Side-chain substitutions in a minibinder against Fusarium cutinase

The target, Fusarium cutinase: MKPTQFLIALAAIAYAAPVAENTKVDVDDDFPLTELEAYFKHHLNGDDSKGEALHARQFGANTYNQLTDGTPCRPVTMIYARGTTQAGNVGDPAAVGPVFFNNLASRIGLSNLAVQGVSYAANVIGFLQGGDPAGSRTMADLINRAASQCPSTKIVISGYSQGAQLVHNAAGMLSASVTNRVTAAITFGDPKQREAFGTIPSSRTRVICRSGDNICDGGIIITPAHSQYQQDAPAAADWVAAHV

The starting binder, 69 residues long: QDMEEIKRIFAKQFAKNQKELKEILREHGYDFDDDDDDLDEEELFEKFMSMSDEEFEELVDIVFTHNLQ

Folding the sequences together gives this model.
């Protein structure tokens, strides 16, 4: 077990305009009433557990288990693996994962997207192995579970950095039938950018690698480019929305 | 056993960028070795195998987190 050094995330604090609140009008016909009711319950009472659910206007946590925690099946299921040392199972809200989910939710509707993070060690040793082997198996198991538990869901698999390695590894573990259920595979800062995603057709895959990201070229030196993928979240969300 | 395989993988990656990585380690006060001659992958592997697992993991963390600070 390696000692985790304190890390100051080099990811730019995204200019998090409150666009998500304004862009969700089309998702929920009773949006103004629901928003107002959640505000009063949360700020005035402080003890309403429904208030937390009503105040969830976006993916604002670093841990999501919406495939496994009893959340009903939604039209789109994101199975996402975070990068090395990122918090929770999807990364903190400023990380590329949650920024990407929120961009996707603004396009397809928050209630139409379920997010399941891949809980794995996410340590440097796993990165050097080409993606944590146990995490890769966990990701494959979650994809299989999405396909069986939610027969009508559109499955999107995604990851950043080591998480991208997990996507490649997991895709290679899938049967042909489950592979056909994967609607889209999309990765950020991908050390395996030149590898296929199992037998998923390339028309359903997208690799996002920034110029100057040494990790994408098979290196181990992190450059500033490796921390800038939040800027690519809108285009990634457009691409996924066009495939679901 | 897993650590031995990891040390071999890291030796392969280290060899590709040896001068830059030695400089990074030096900048963080880690005296990797002031020999200017590049070591091949097998020599690097043997060097990493001679380290304790804890020392090796610290070296890897320095290299990986260099540009994160």
């Amino acid at each position: 077990m390696k000692p985790t050094q304190f890390l100051i995330a080099l990811a730019a604090i995204a200019y998090a305009a409150p666009v998500a609140e304004n862009t969700k009008v089309d998702v929920d016909d009773d949006f103004p009433l629901t928003e107002l009711e959640a505000y009063f319950k949360h700020h005035l009472n402080g003890d309403d557990s429904k208030g937390e659910a009503l105040h969830a206007r976006q993916f604002g946590a670093n841990t999501y288990n919406q495939l496994t925690d009893g959340t009903p099946c939604r039209p789109v299921t994101m199975i996402y693996a975070r990068g090395t040392t990122q918090a929770g199972n999807v990364g903190d809200p400023a990380a590329v994962g949650p920024v990407f989910f929120n961009n996707l939710a603004s396009r397809i509707g928050l209630s139409n997207l379920a997010v399941q993070g891949v809980s794995y060690a996410a340590n440097v040793i796993g990165f050097l192995q080409g993606g944590d082997p146990a995490g890769s198996r966990t990701m494959a198991d979650l994809i299989n579970r999405a396909a069986s538990q939610c027969p009508s869901t559109k499955i999107v698999i995604s990851g950043y950095s080591q998480g991208a390695q997990l996507v490649h590894n997991a895709a290679g573990m899938l049967s042909a039938s489950v592979t056909n259920r994967v609607t889209a595979a999309i990765t950020f800062g991908d050390p395996k950018q030149r590898e296929a995603f199992g037998t998923i057709p390339s028309s359903r895959t997208r690799v996002i690698c920034r110029s100057g990201d040494n990790i994408c070229d098979g290196g181990i030196i992190i450059t500033p480019a490796h921390s800038q993928y939040q800027q690519d979240a809108p285009a990634a969300a457009d691409w996924v929305a066009a495939h679901v | 056993q897993d650590m031995e395989e990891i040390k071999r993988i890291f030796a392969k990656q280290f060899a590709k960028n040896q001068k830059e990585l030695k400089e990074i380690l030096r900048e963080h006060g880690y005296d990797f070795d002031d020999d200017d001659d590049d070591l091949d992958e097998e020599e690097l592997f043997e060097k990493f195998m001679s380290m304790s697992d804890e020392e090796f993991e610290e070296l890897v963390d320095i290299v990986f987190t260099h540009n994160l600070q």

The site was largely hydrophobic, formed mainly by a helical stretch of the target from Val124 to Gln129 and a loop carrying Ile220, Ile221 and Ile222. The binder met it chiefly with helices 1, 2 and 4. All structures and binding outcomes were computed rather than measured. Each round modified the incumbent, the best design so far, and was compared with it.

Round 1 combined Phe10His and Glu57Ala. Phe10 in helix 1 had rested on target Ile220, while Glu57 in helix 4 had no regular partner. The pair was predicted to make the binder less sticky. No reliable placement emerged, so contacts could not explain the result.

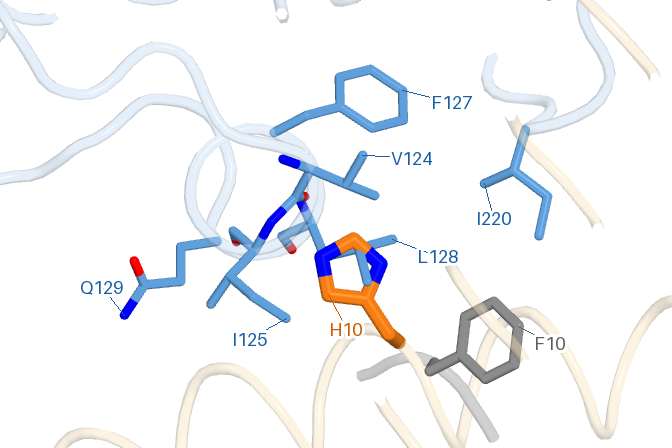
Phe10His overlaid on the earlier pose near target Leu128 and Ile220, with the old side chain gray, the new one orange and target residues blue. These views use one predicted model apiece and draw its polar contacts as dashes; the text counts only contacts that most of the models share.

Round 2 made Phe64Gln and Leu68Phe in helix 4. Phe64 had lain against target Val124, Phe127 and Ile222, and Leu68 had grazed target Ile222 and Ser227. Predicted binding worsened. The pose was uncertain, but a polar amide was plausibly a poor match for that greasy patch.

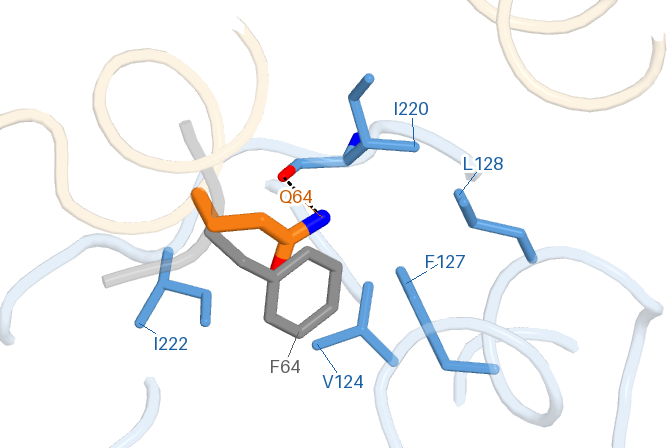
Phe64Gln beside target Val124, Phe127 and Ile222.

Round 3 introduced Ile9Thr in helix 1, where the isoleucine had only brushed target Leu128. No net effect on modelled binding followed, and the substitution was dropped. Thr9 found no lasting contact. Binder Val60 gained target Leu128, while binder Ile6 and Glu20 lost target Ile125 and Ile221, respectively.

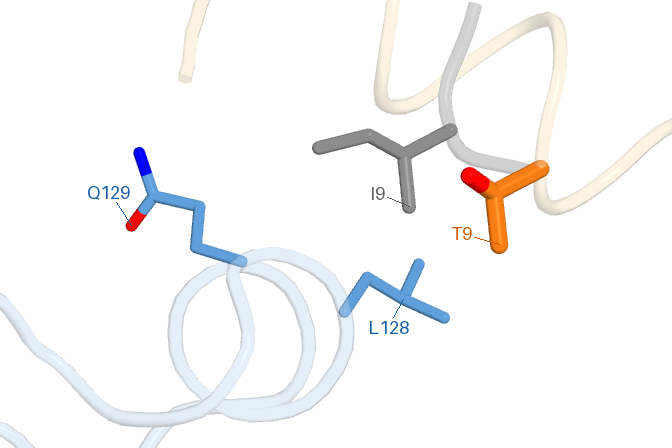
Ile9Thr beside target Leu128 and Gln129.

Round 4 made Phe64Ala, removing the ring that met target Val124, Phe127 and Ile222. This left the binder less sticky in the prediction, with no dependable pose. Together with round 2, it suggested that a large hydrophobic side chain was needed here to span the target's helix and loop.

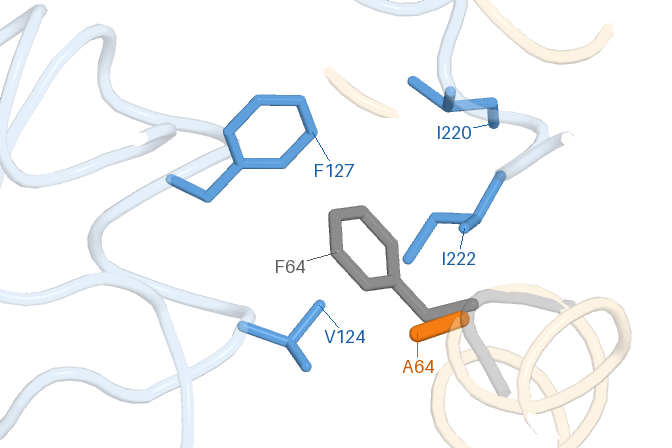
Phe64Ala overlaid on the earlier pose near target Val124, Phe127 and Ile222.

Round 5 paired Ile6Ala with Ile9Thr in helix 1. Ile6 had touched target Ile125, Leu128 and Gln129, and Ile9 had just reached Leu128. Predicted binding improved greatly, and the variant became the incumbent.

In a shifted pose, Ala6 still met target Ile125 and Leu128, while Thr9 lay against Leu128 and hydrogen-bonded to its backbone. The binder's Asp2 backbone bonded to target Gln129, its Glu5 leaned on the same residue, and its Met3 reached target Ile125. Since Ile9Thr alone had been neutral, the smaller residue at position 6 probably let the helix settle where threonine could form its bond.

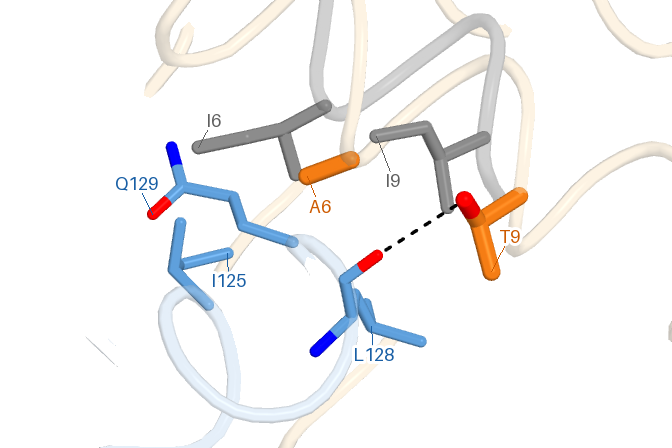
Ile6Ala and Ile9Thr beside target Ile125, Leu128 and Gln129.

Round 6 brought Glu5Ala and Asn67Thr. Glu5 had contacted target Gln129, and Asn67 in helix 4 had contacted target Ile221 and Ile222. The computed result was little net change, so the incumbent stayed. Ala5 only skimmed target Leu128, but Thr67 kept both isoleucines, suggesting that the glutamate's contact was dispensable.

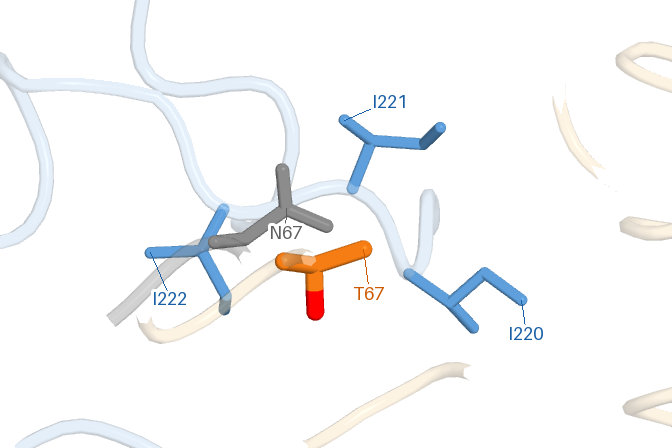
Asn67Thr beside target Ile220, Ile221 and Ile222.

Round 7 combined Ala6Met, Gln13Ile and Asn67Phe. Ala6 had sat against target Ile125 and Leu128, and Asn67 against target Ile221 and Ile222. Gln13 in helix 1 had touched target Ile220 and hydrogen-bonded to the backbone of target Gly218. The binder was predicted to become far less sticky and could not be placed reliably. Renewed bulk at position 6 or loss of the glutamine's bond could have been responsible, though neither was isolated.

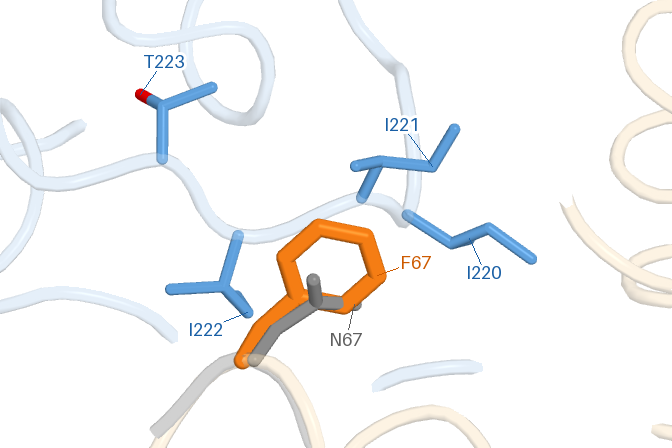
Asn67Phe overlaid on the earlier pose near target Ile221 and Ile222.

Round 8 made Phe10Ile and Leu68Tyr. Phe10 had bridged target Leu128 and Ile220, and Leu68 had met target Ile222. Modelled binding worsened sharply. In a different pose, Ile10 touched target Leu128 and Gln129, and Tyr68 reached target Thr84, Thr85, Val124 and Ile222. The tyrosine's wider reach may not have made up for the lost bridge.

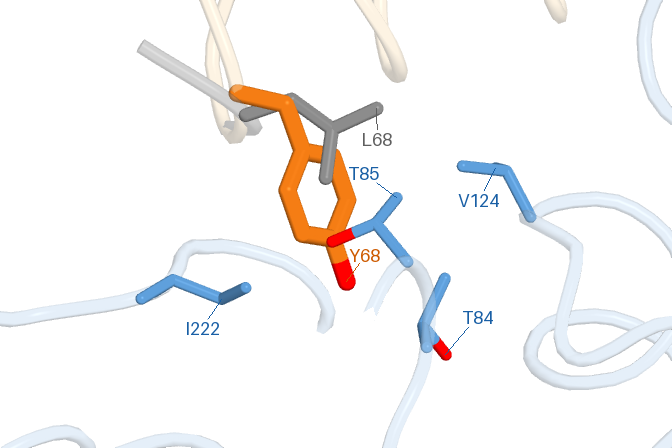
Leu68Tyr near target Thr84, Thr85, Val124 and Ile222, with the old binder overlaid on the new pose.

Round 9 introduced Asp61Asn in helix 4, where the aspartate had grazed target Val124. A predicted gain in binding followed, and the substitution was kept. Asn61 settled against that valine and binder Phe56 gained target Leu128, although binder Asn67 lost target Ile221. A neutral amide was probably easier than a charge to hold beside a nonpolar surface.

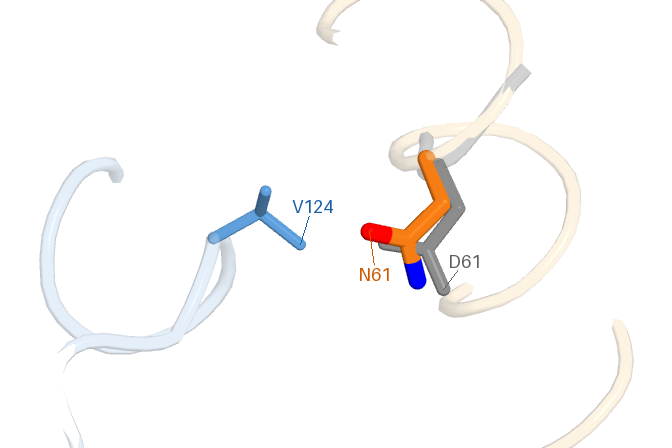
Asp61Asn beside target Val124.

Round 10 combined Phe10Lys, Leu21Met and Asn67Gln. Phe10 had touched target Leu128 and Ile220, and Leu21 in helix 2 had touched target Ile221. Asn67 had lain on target Ile222 and bonded to its backbone. The set rendered the modelled binder much less sticky. No trustworthy pose remained, but putting a charge between hydrophobic residues at position 10 was a likely cost.

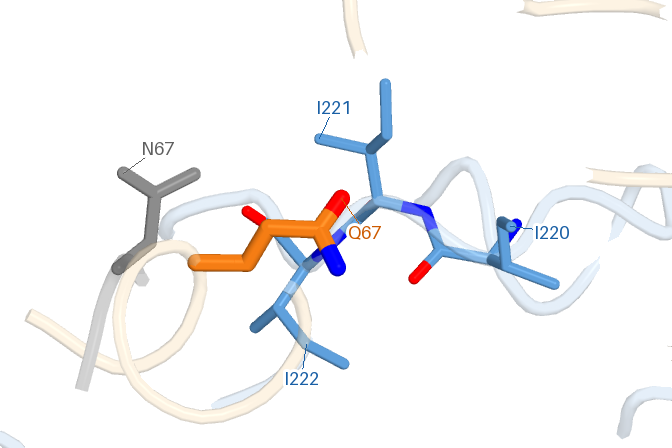
Asn67Gln overlaid on the earlier pose near target Ile220, Ile221 and Ile222.

Round 11 made Phe56Met and Val63Ile in helix 4. Phe56 had covered target Ile125 and Leu128, while Val63 had scarcely reached target Ile220. Predicted binding fell steeply. The pose shifted and Ile63 engaged that isoleucine, but Met56 had no stable contact and binder Asn17 lost target Ile221. Either losing the ring or adding bulk at position 63 could have unseated the binder.

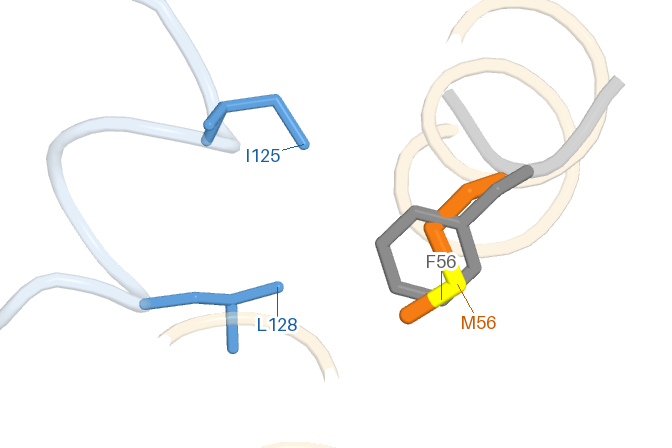
Phe56Met beside target Ile125 and Leu128.

Round 12 applied Thr9Ile, replacing the residue bonded to the backbone of target Leu128. What followed was an impairment of computed binding. Ile9 still touched the leucine but could not make the bond, and in the shifted pose binder Asp2 lost its bond to target Gln129. The threonine hydroxyl thus appeared to matter once Ala6 was present.

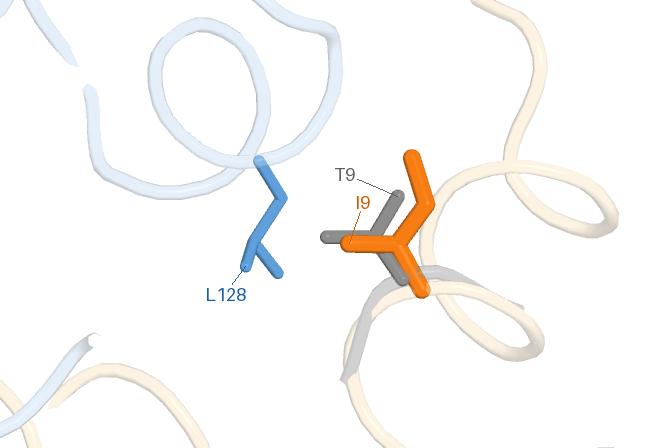
Thr9Ile beside target Leu128.

Round 13 made Met3Val in helix 1, where methionine had rested on target Ile125. The binder was predicted to be about as sticky as before, and the incumbent stayed. The pose shifted and Val3 merely brushed target Gln129, so the methionine's contact probably contributed little.

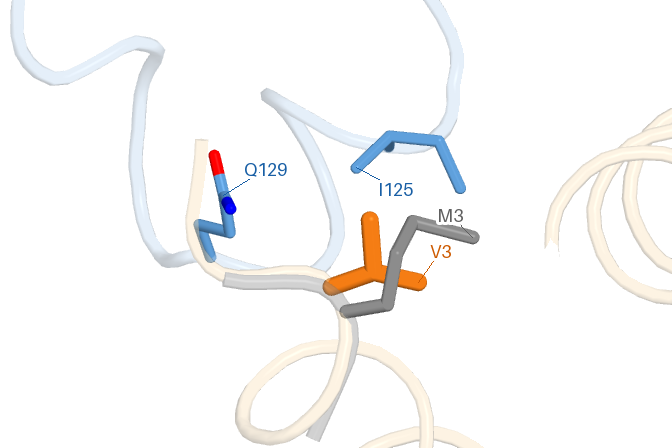
Met3Val beside target Ile125 and Gln129.

Round 14 paired Glu57Met with Asn67Leu. Glu57 had by then come to touch target Ile125, and Asn67 had held target Ile222 through packing and a backbone bond. Modelled binding worsened greatly. Met57 kept its partner, Leu67 moved to target Ile221, and binder Gln13 gained target Gly219. The shifted pose also separated binder Leu21 from target Ile221, and binder Phe56 from target Ile125 and Leu128. That last loss echoed round 11 and may have been the costly one.

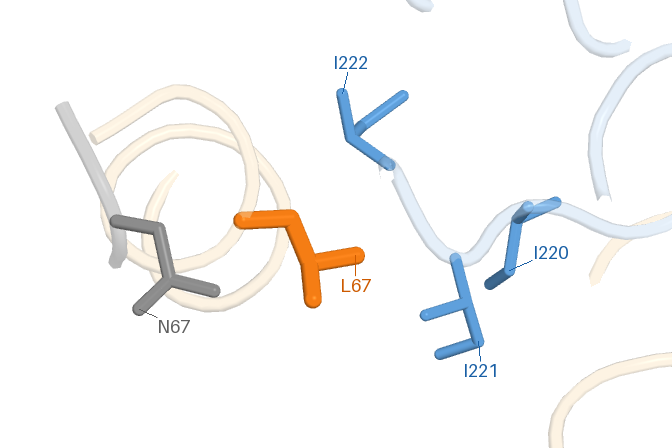
Asn67Leu near target Ile221 and Ile222, with the old binder overlaid on the new pose.

Round 15 combined Glu20Leu, Val60Ala and Asn67Phe. Glu20 in helix 2 had met target Ile221, Val60 in helix 4 had met target Val124 and Leu128, and Asn67 had bonded to target Ile222. The predicted result was enhanced binding, and all three were carried forward.

In a shifted pose, Phe67 lay across target Ile221 and Ile222 without the hydrogen bond, while Leu20 and Ala60 only grazed the old partners. Binder Gln13 gained target Gly219, and binder Leu21 slipped from target Ile221. The ring plausibly suited this hydrophobic loop, but it had also been present in round 7 and could not be credited alone.

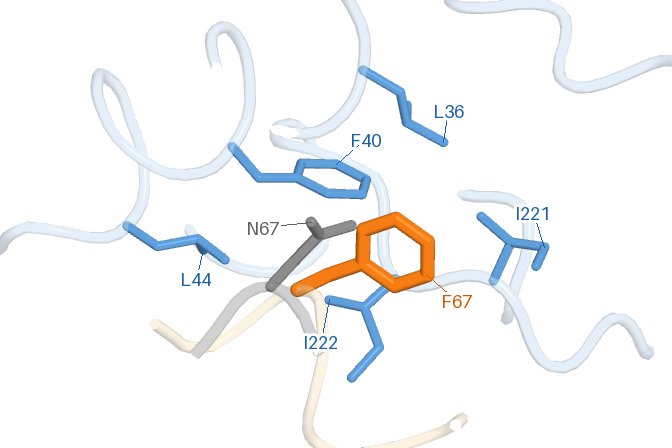
Asn67Phe near target Phe40, Ile221 and Ile222, with the old binder overlaid on the new pose.

Round 16 made Asp2Thr, Gln13Tyr and Asn17His. The Asp2 backbone had bonded to target Gln129. Gln13 had bonded to target Gly218 and touched Gly219 and Ile220, and Asn17, in a binder loop, had met target Ile221. The binder came out far less sticky in the prediction, without a credible pose. As in round 7, replacing Gln13 may have removed a useful polar anchor.

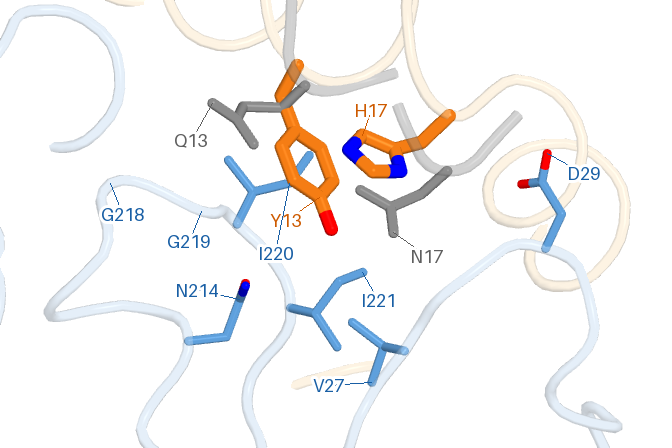
Gln13Tyr and Asn17His overlaid on the earlier pose near target Gly218, Gly219, Ile220 and Ile221.

Round 17 brought Leu21Ile and Arg26Lys in helix 2. Leu21 had lightly touched target Ile220 and Ile221, and Arg26 had no consistent contact. Predicted binding improved, and both were kept. Ile21 and its neighbour Leu20 now rested on target Ile221, while Lys26 stayed off the interface. A better fit of the differently branched isoleucine was the likelier cause, though it was not tested separately.

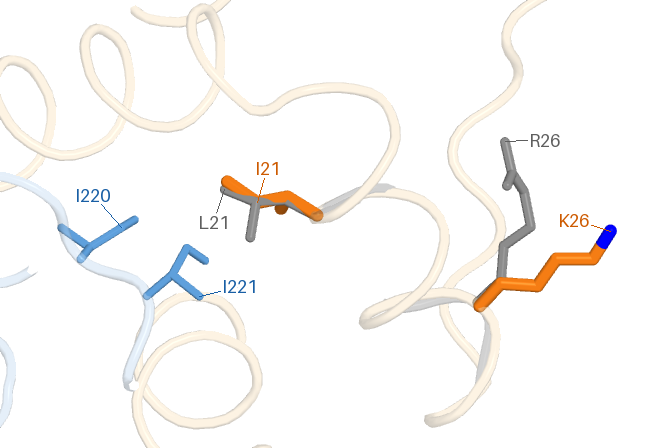
Leu21Ile and Arg26Lys with target Ile220 and Ile221, the old binder overlaid on the new pose.

This variant was the best overall and was predicted to bind far better than the start. It carried Ile6Ala, Ile9Thr, Glu20Leu, Leu21Ile, Arg26Lys, Val60Ala, Asp61Asn and Asn67Phe, and its interface was modelled with confidence.

The final binder: QDMEEAKRTFAKQFAKNQKLIKEILKEHGYDFDDDDDDLDEEELFEKFMSMSDEEFEELANIVFTHFLQ

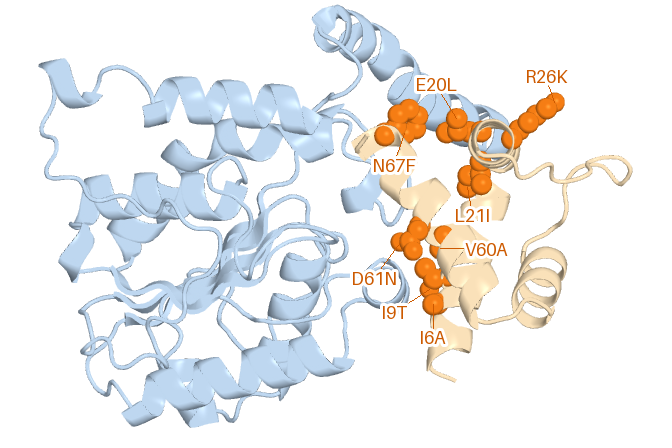
The final complex, with the target pale blue, the binder pale orange and side chains that differ from the start as orange spheres.

Against the target's helix, the predictions favored a small residue at binder position 6 together with a threonine at 9 that could bond to the backbone of target Leu128. They also favored a neutral amide at 61 beside target Val124. Binder phenylalanines at 10, 56 and 64 appeared to carry the hydrophobic interface, although only Phe64 was tested alone. Along the target's loop, the favored binder had glutamine at 13 for the backbone of target Gly218, aliphatic residues at 20 and 21, and an aromatic ring at 67 accompanied by alanine at 60, all inferred from combined substitutions.

Binder positions 3 and 5 tolerated smaller side chains. The predictions disfavored variants that replaced any of those three phenylalanines, restored bulk at 6, or gave up the backbone bonds made by Thr9 and Gln13. Even on this greasy site, added hydrophobicity did not reliably improve predicted binding.